Scientist: The target is a DUF6922 domain-containing protein from Bacteroidota: MIQSNKPAFNPRIFWDVDYDQLDVDTKTEFVIVRVFERGDTPDIRKCRKYFGDQKITDTLLNTKHLSKREHLE

The starting nanobody, numbered sequentially along its chain, is: DVQLVESGGGLVNPGGSLRLSCAASGRTSSTPYMGWFRQAPGKEREFVVAIDRNGRTVDAVSLEGRFTISRDNAKNTVYLQINSLRPEDTAVYYCASLFGVGRGRRITDALVPYWGQGTLVTVSS

The predicted pose of the binder on its target:
Amino acid sequence: MIQSNKPAFNPRIFWDVDYDQLDVDTKTEFVIVRVFERGDTPDIRKCRKYFGDQKITDTLLNTKHLSKREHLE
Amino acid sequence: DVQLVESGGGLVNPGGSLRLSCAASGRTSSTPYMGWFRQAPGKEREFVVAIDRNGRTVDAVSLEGRFTISRDNAKNTVYLQINSLRPEDTAVYYCASLFGVGRGRRITDALVPYWGQGTLVTVSS
Repeated sequence: MIQSNKPAFNPRIFWDVDYDQLDVDTKTEFVIVRVFERGDTPDIRKCRKYFGDQKITDTLLNTKHLSKREHLE
Repeated sequence: DVQLVESGGGLVNPGGSLRLSCAASGRTSSTPYMGWFRQAPGKEREFVVAIDRNGRTVDAVSLEGRFTISRDNAKNTVYLQINSLRPEDTAVYYCASLFGVGRGRRITDALVPYWGQGTLVTVSS
């Protein structure tokens, strides 16, 4: 089933997957982390609208506790 | 779930100094990055300065170091020291919590999930 509410992010930030086949509701952490690492302001705003700020905050906090790679640019 | 309360605003003479405070409460584990934005009359809200839990800071280049942020993790409070105040510094100053993002990202209001109510700083002209 095609997700009708699926955010339309800049396709450049999902270079390594087929975003059209990706279920953003089961791969939430992957999507959020990717958008905040690689996305532009419009992608961030779409991500916030879809997932909500609390979910995003919690997701990003867990990621920072898991890897020093969060400091790469 | 996170409440941010600013204090310390007021009327000051040019050349004066002010110290603003922002106390965070609620889910303070959700505030790894805290900072300040300001909005002058008729202008868009602009980034001033931010600090992480380790004391690392980033500030807006145009402010030429007149704004210093510090953090007391035990009190969940950040402070903004504003020196050499000018009439153009007149604005509402907002405390902000910022998302945890990778390094090198430009800081805009799109990165702010939680805002304080604002505290007015007026520099007489």

Where do they meet?

Colleague: On a largely helical face. Binder CDR3 residues F99 and L111 rest against target F36, binder D109 pairs with target R45, and CDR1 reaches target D58, L61 and K64. All structures and binding effects here are computational predictions, with no experimental measurements behind them.

Scientist: Does the S30Y+P32I variant hold onto the target as well as the start?

Colleague: Yes, it is predicted to hold even better, and becomes the incumbent. In CDR1, S30 only grazes the target, whereas Y30 lies across target Q54, T57, D58 and L61 and hydrogen-bonds to D58. I32 keeps proline's contact with L61, while binder R27 loses its salt bridge to D58. The added contact plausibly helps, though neither edit is isolated.

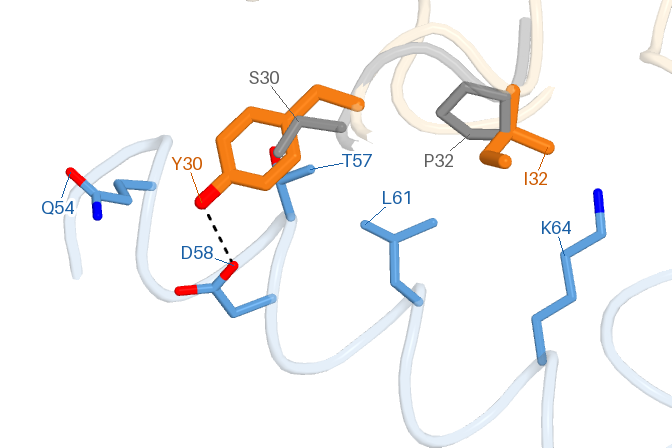
S30Y+P32I beside target Q54, T57, D58 and L61, with old side chains gray, new ones orange and target residues blue. Only one of the repeated predictions is pictured each time, with dashes for its possible hydrogen bonds; the discussion ignores those that don't recur across predictions.

Scientist: How does R103A+D109S+P113F, in CDR3, change binding?

Colleague: It sharply erodes predicted binding. S109 gives up the salt bridge to target R45, while position 103 has little contact either way. F113 adds target T57 to proline's contact with D53, but binder Y30 stops packing against D58. The blame cannot be assigned to one edit.

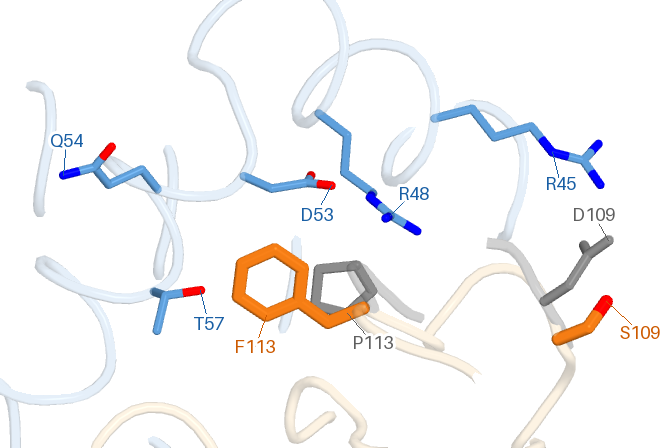
P113F and D109S near target R45, R48, D53 and T57.

Scientist: Does Y30F do anything to binding?

Colleague: Yes, it is predicted to weaken it. The ring still meets target Q54 and T57, but loses the hydrogen bond to D58 and the packing on D58 and L61. Only the hydroxyl is removed, so that group probably helps seat the ring.

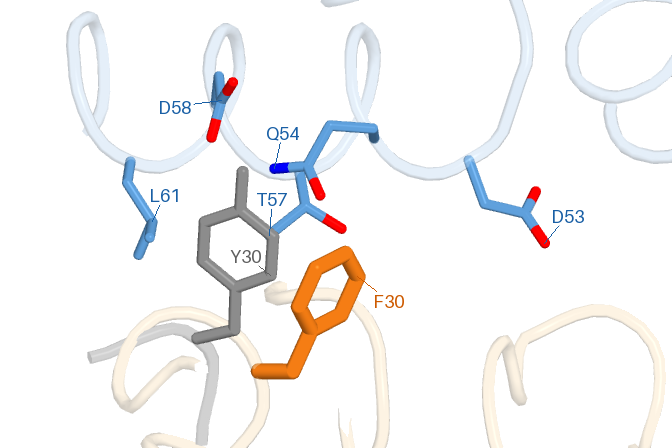
Y30F beside target Q54, T57, D58 and L61.

Scientist: What's the likely effect of Y33H?

Colleague: Likely no real change, so Y33 stays. This CDR1 tyrosine hydrogen-bonds to target K64, and histidine finds no lasting partner. That bond appears dispensable.

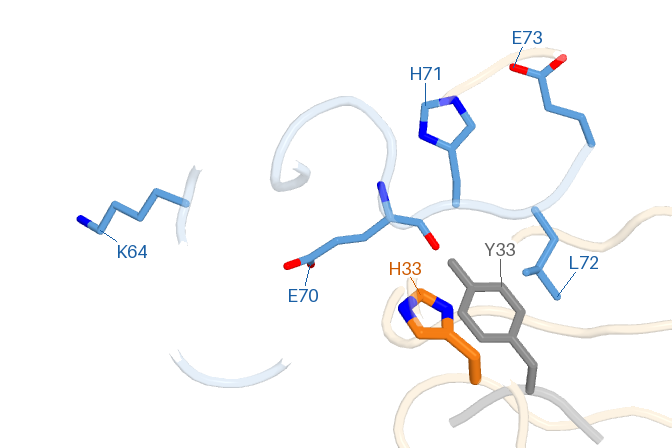
Y33H near target K64, H71 and L72.

Scientist: Would T57V+D109E bind more weakly than the incumbent, or more strongly?

Colleague: Probably neither; the predictions are roughly equal. Binder position 57, in CDR2, stays clear of the target. The longer E109 loses the salt bridge to target R45 and merely brushes R48, suggesting this charge pair is not essential.

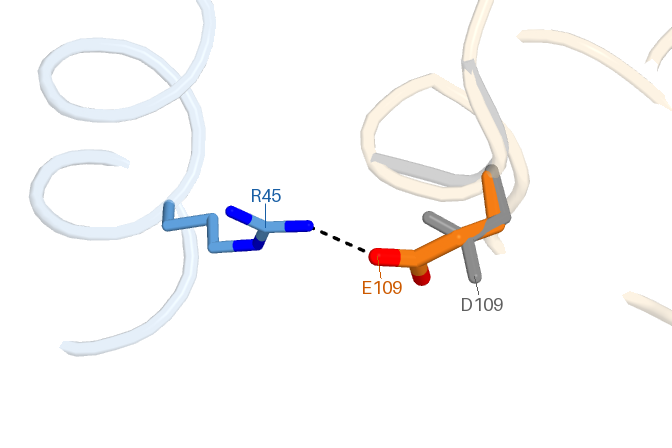
D109E beside target R45.

Scientist: Does the R105H variant hold on as well as before?

Colleague: Yes, just as well in the model, so R105 remains. This CDR3 arginine bonds to the backbone of target F36 and G39 and lies against I44. Histidine keeps the G39 bond and leans on R38, while binder G102 gains a backbone bond to F36. The exchanges may balance.

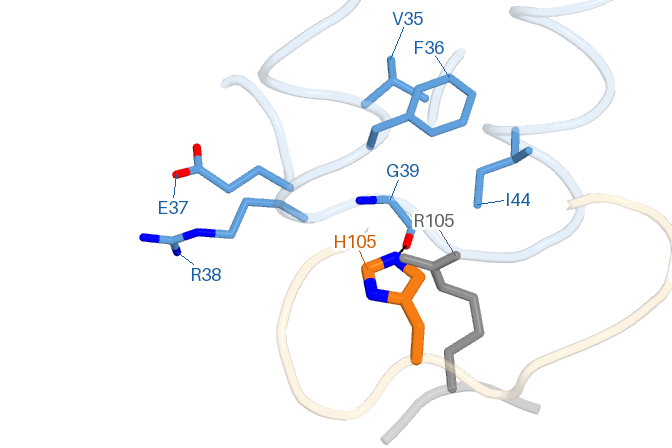
R105H among target F36, R38, G39 and I44.

Scientist: What does R105T+T108M do to binding?

Colleague: It severely erodes predicted binding, and no reliable bound arrangement emerges. Threonine may be too short for R105's backbone bonds, and methionine adds bulk where CDR3's T108 only skims target T41. Either could be responsible.

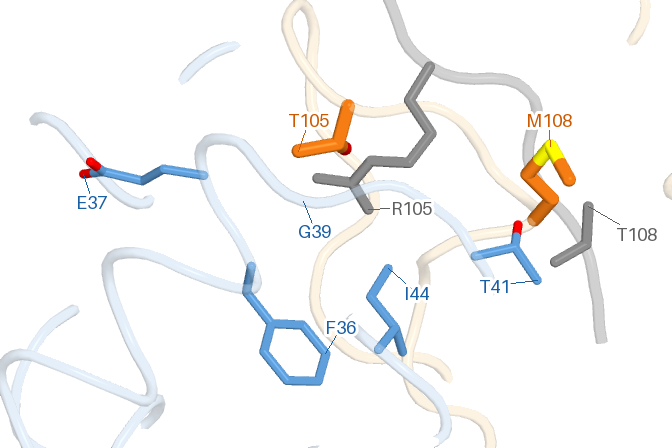
R105T+T108M laid onto the incumbent's pose, near target F36, G39, T41 and I44.

Scientist: Does F99W affect binding at all?

Colleague: Yes, it strengthens predicted binding and joins the incumbent. Tryptophan keeps phenylalanine's contacts with target F36, R48, D53, I56 and L60, and adds a hydrogen bond to T57. Its larger ring carries an NH donor, which seems to suit a hydrophobic pocket with a polar rim. Elsewhere, binder G102 gains a backbone bond to target F36, while binder Y30 loses some packing.

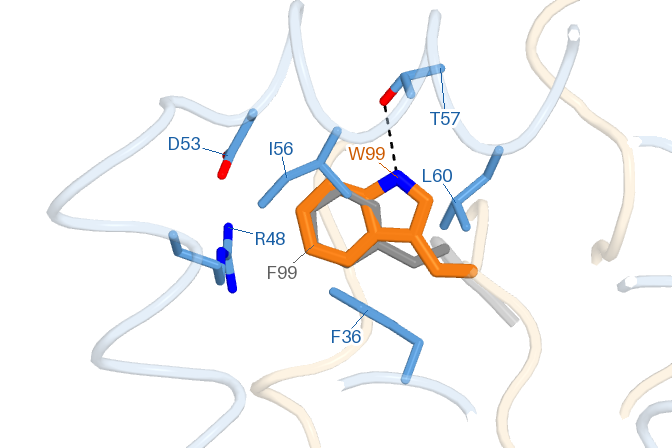
F99W among target F36, R48, D53, I56, T57 and L60.

Scientist: What should we expect from Y30D+Y33F?

Colleague: Likely no real change in binding, and neither edit is kept. D30 trades the bond to target D58 for one to Q54, keeps T57 and loses L61. F33 drops tyrosine's current contact with target L72. The new bond may compensate, even with D30 close to the like charge of D58.

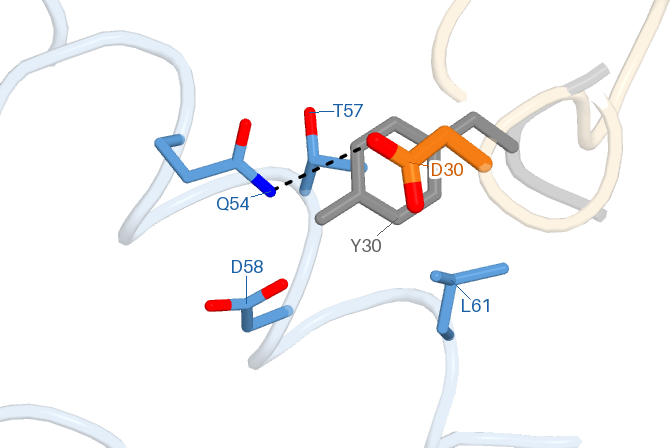
Y30D beside target Q54, T57, D58 and L61.

Scientist: Would T108L+A110I come out weaker or stronger?

Colleague: Much weaker, most likely, with no dependable pose predicted. In the incumbent, CDR3's A110 sits against target R45 and bonds through its backbone to R48. Isoleucine may crowd that spot, but leucine also enlarges position 108, so the cause is unresolved.

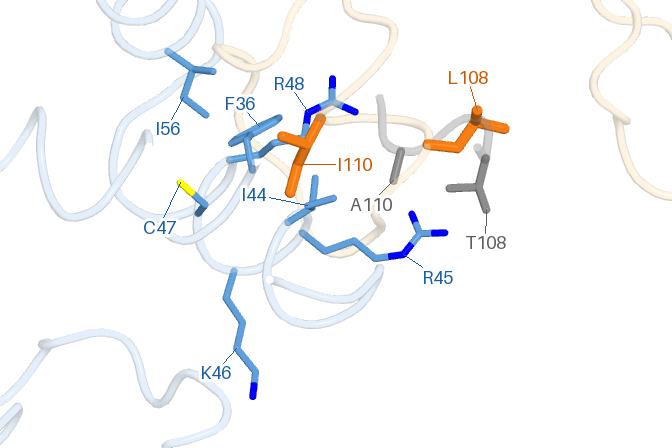
A110I+T108L laid onto the incumbent's pose, near target I44, R45 and R48.

Scientist: Does Y33F+R56S+R105Y keep its hold on the target?

Colleague: No, it is predicted to hold less well. R105 now forms a salt bridge with target D40, packs on R38 and bonds to its backbone; tyrosine exchanges these for packing on I44. S56, in CDR2, loses arginine's contact with target H71, and F33 leaves L72. These losses may add up.

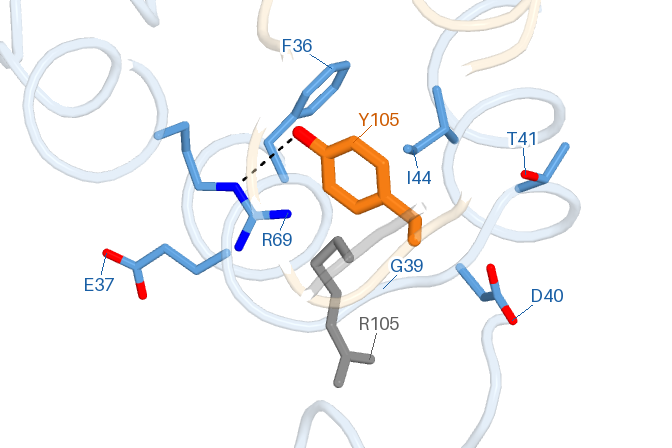
R105Y near target F36, G39, D40 and I44.

Scientist: How does W99G+T108K change things?

Colleague: It greatly erodes predicted binding, leaving no trustworthy pose. Glycine removes the ring that fills the pocket by target F36, I56 and L60, an obvious suspect. However, lysine also brings length and charge to position 108, near target T41.

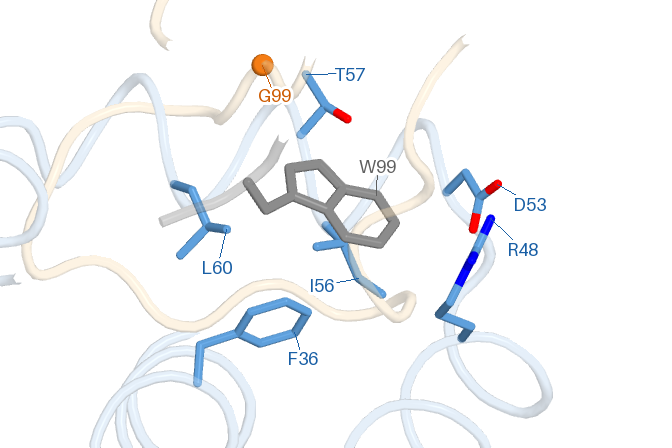
W99G laid onto the incumbent's pose, among target F36, R48, I56 and L60.

Scientist: Does V58L, in CDR2, make any difference?

Colleague: Not really; it is predicted to be neutral, so V58 stays. Valine touches target L72 and E73, and leucine only L72. The extra carbon appears to buy nothing.

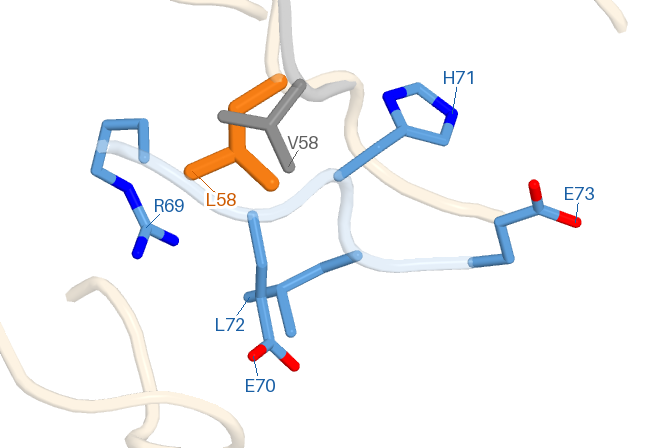
V58L beside target L72 and E73.

Scientist: What's the likely effect of Y33W+D109N?

Colleague: Likely no real change, so the incumbent stands. The pose shifts, with W33 meeting target K68 instead of L72, and binder V58 and I107 also leaving L72. N109 replaces the salt bridge to target R45 with a hydrogen bond, again suggesting that the charge is optional.

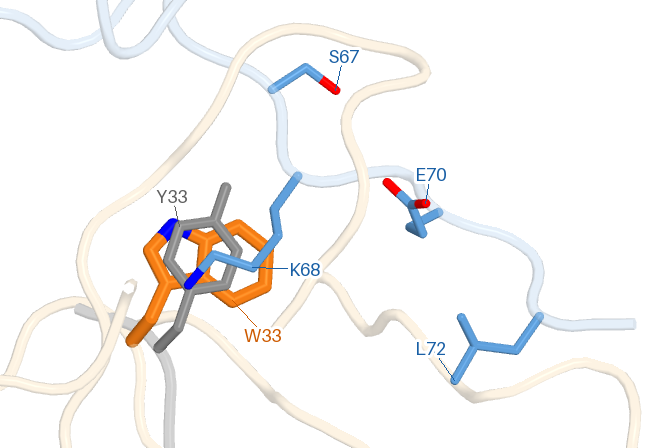
Y33W near target S67, K68 and L72.

Scientist: Would Y33K+G100P+V101T bind more weakly or more strongly?

Colleague: More strongly, by the predictions, and all three edits enter the incumbent. In CDR3, G100 and V101 make only glancing contact. P100 now nestles against target L60, L61, L72 and E73, and T101 forms a backbone-to-backbone bond with E73. K33 swaps packing on L72 for a bond to E73's backbone. Together they seem to pin the end of the target chain, and proline may stiffen the loop, but their shares are unknown.

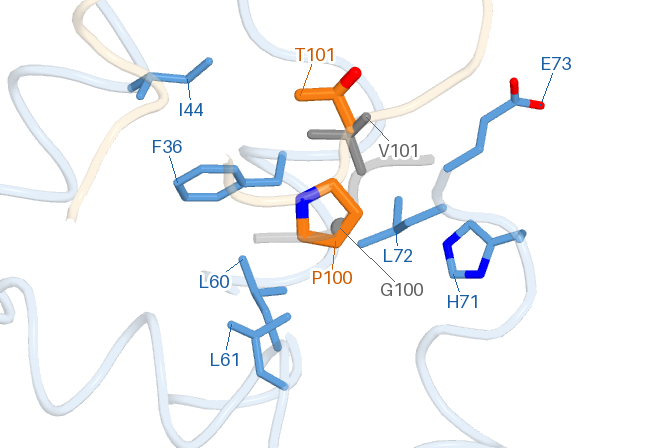
G100P+V101T among target L60, L61, L72 and E73.

Scientist: Does the Y30F+T101S+T108I variant hold on as well?

Colleague: No, far less well in the model. F30 again loses target D58 and L61, and S101 loses the backbone bond to E73. I108 gains packing on target T41, which evidently does not rescue the combination.

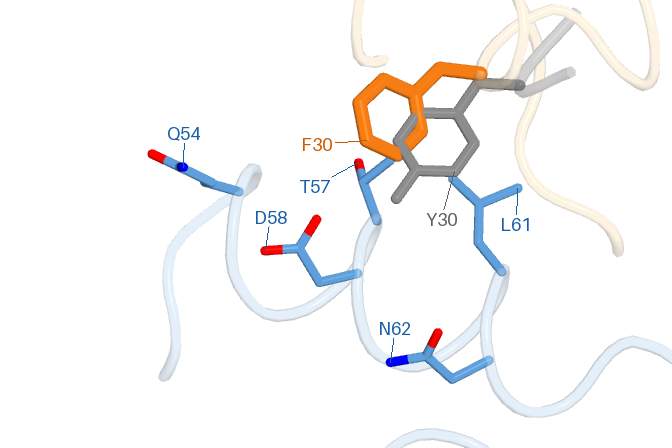
Y30F beside target T57, D58 and L61.

Scientist: What does W99M+L111S do to binding?

Colleague: It erodes predicted binding heavily. Methionine retains target F36, D53 and I56, but loses R48, L60, L61 and all contact with T57, including the hydrogen bond. Serine gives up L111's packing on target F36 and I44. Both edits strip hydrophobic surface from around F36, which probably explains the loss.

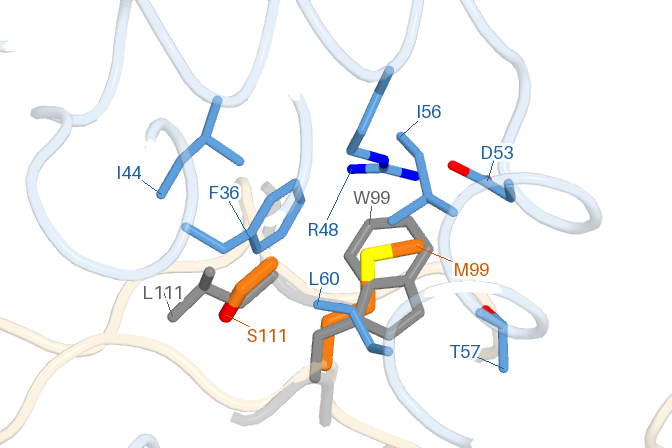
W99M+L111S among target F36, I44, I56, T57 and L60.

Scientist: Which design is best overall?

Colleague: The one combining S30Y, P32I, Y33K, F99W, G100P and V101T. It is predicted to bind far better than the start, with a confidently modelled interface: DVQLVESGGGLVNPGGSLRLSCAASGRTSYTIKMGWFRQAPGKEREFVVAIDRNGRTVDAVSLEGRFTISRDNAKNTVYLQINSLRPEDTAVYYCASLWPTGRGRRITDALVPYWGQGTLVTVSS

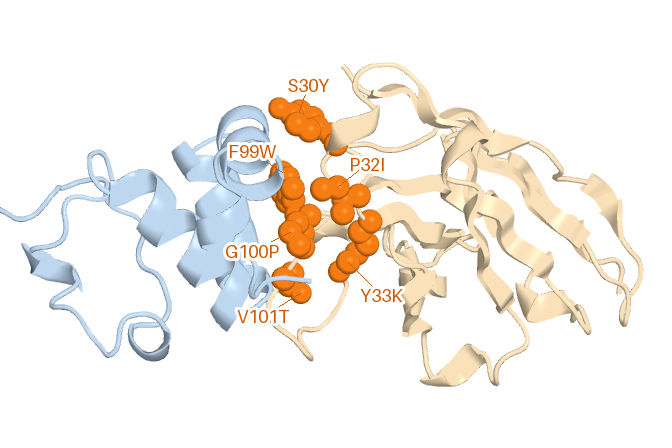
The final complex, with the target pale blue, the binder pale orange and side chains that differ from the start as orange spheres.

Scientist: So what does this target want from a binder?

Colleague: The predictions favor a hydrophobic core around target F36, I44, I56 and L60, supplied by binder W99 and L111, with the tryptophan also bonding to target T57. At binder position 30 they favor a side chain that can hydrogen-bond, such as tyrosine reaching target D58. They also favor K33, P100 and T101 as a set, engaging the target's terminal E73.

Around that core, binder G102 makes a backbone bond to target F36, and binder A110 and V112 do so to target R48. Binder R103, R105 and D109 pair with target E73, D40 and R45, though histidine is tolerated at 105, and glutamate or asparagine at 109.

The predictions argue against phenylalanine at 30 and against shrinking 99 or 111. They also favor leaving T108 and A110 small: every variant enlarging either fares much worse, although always alongside other edits.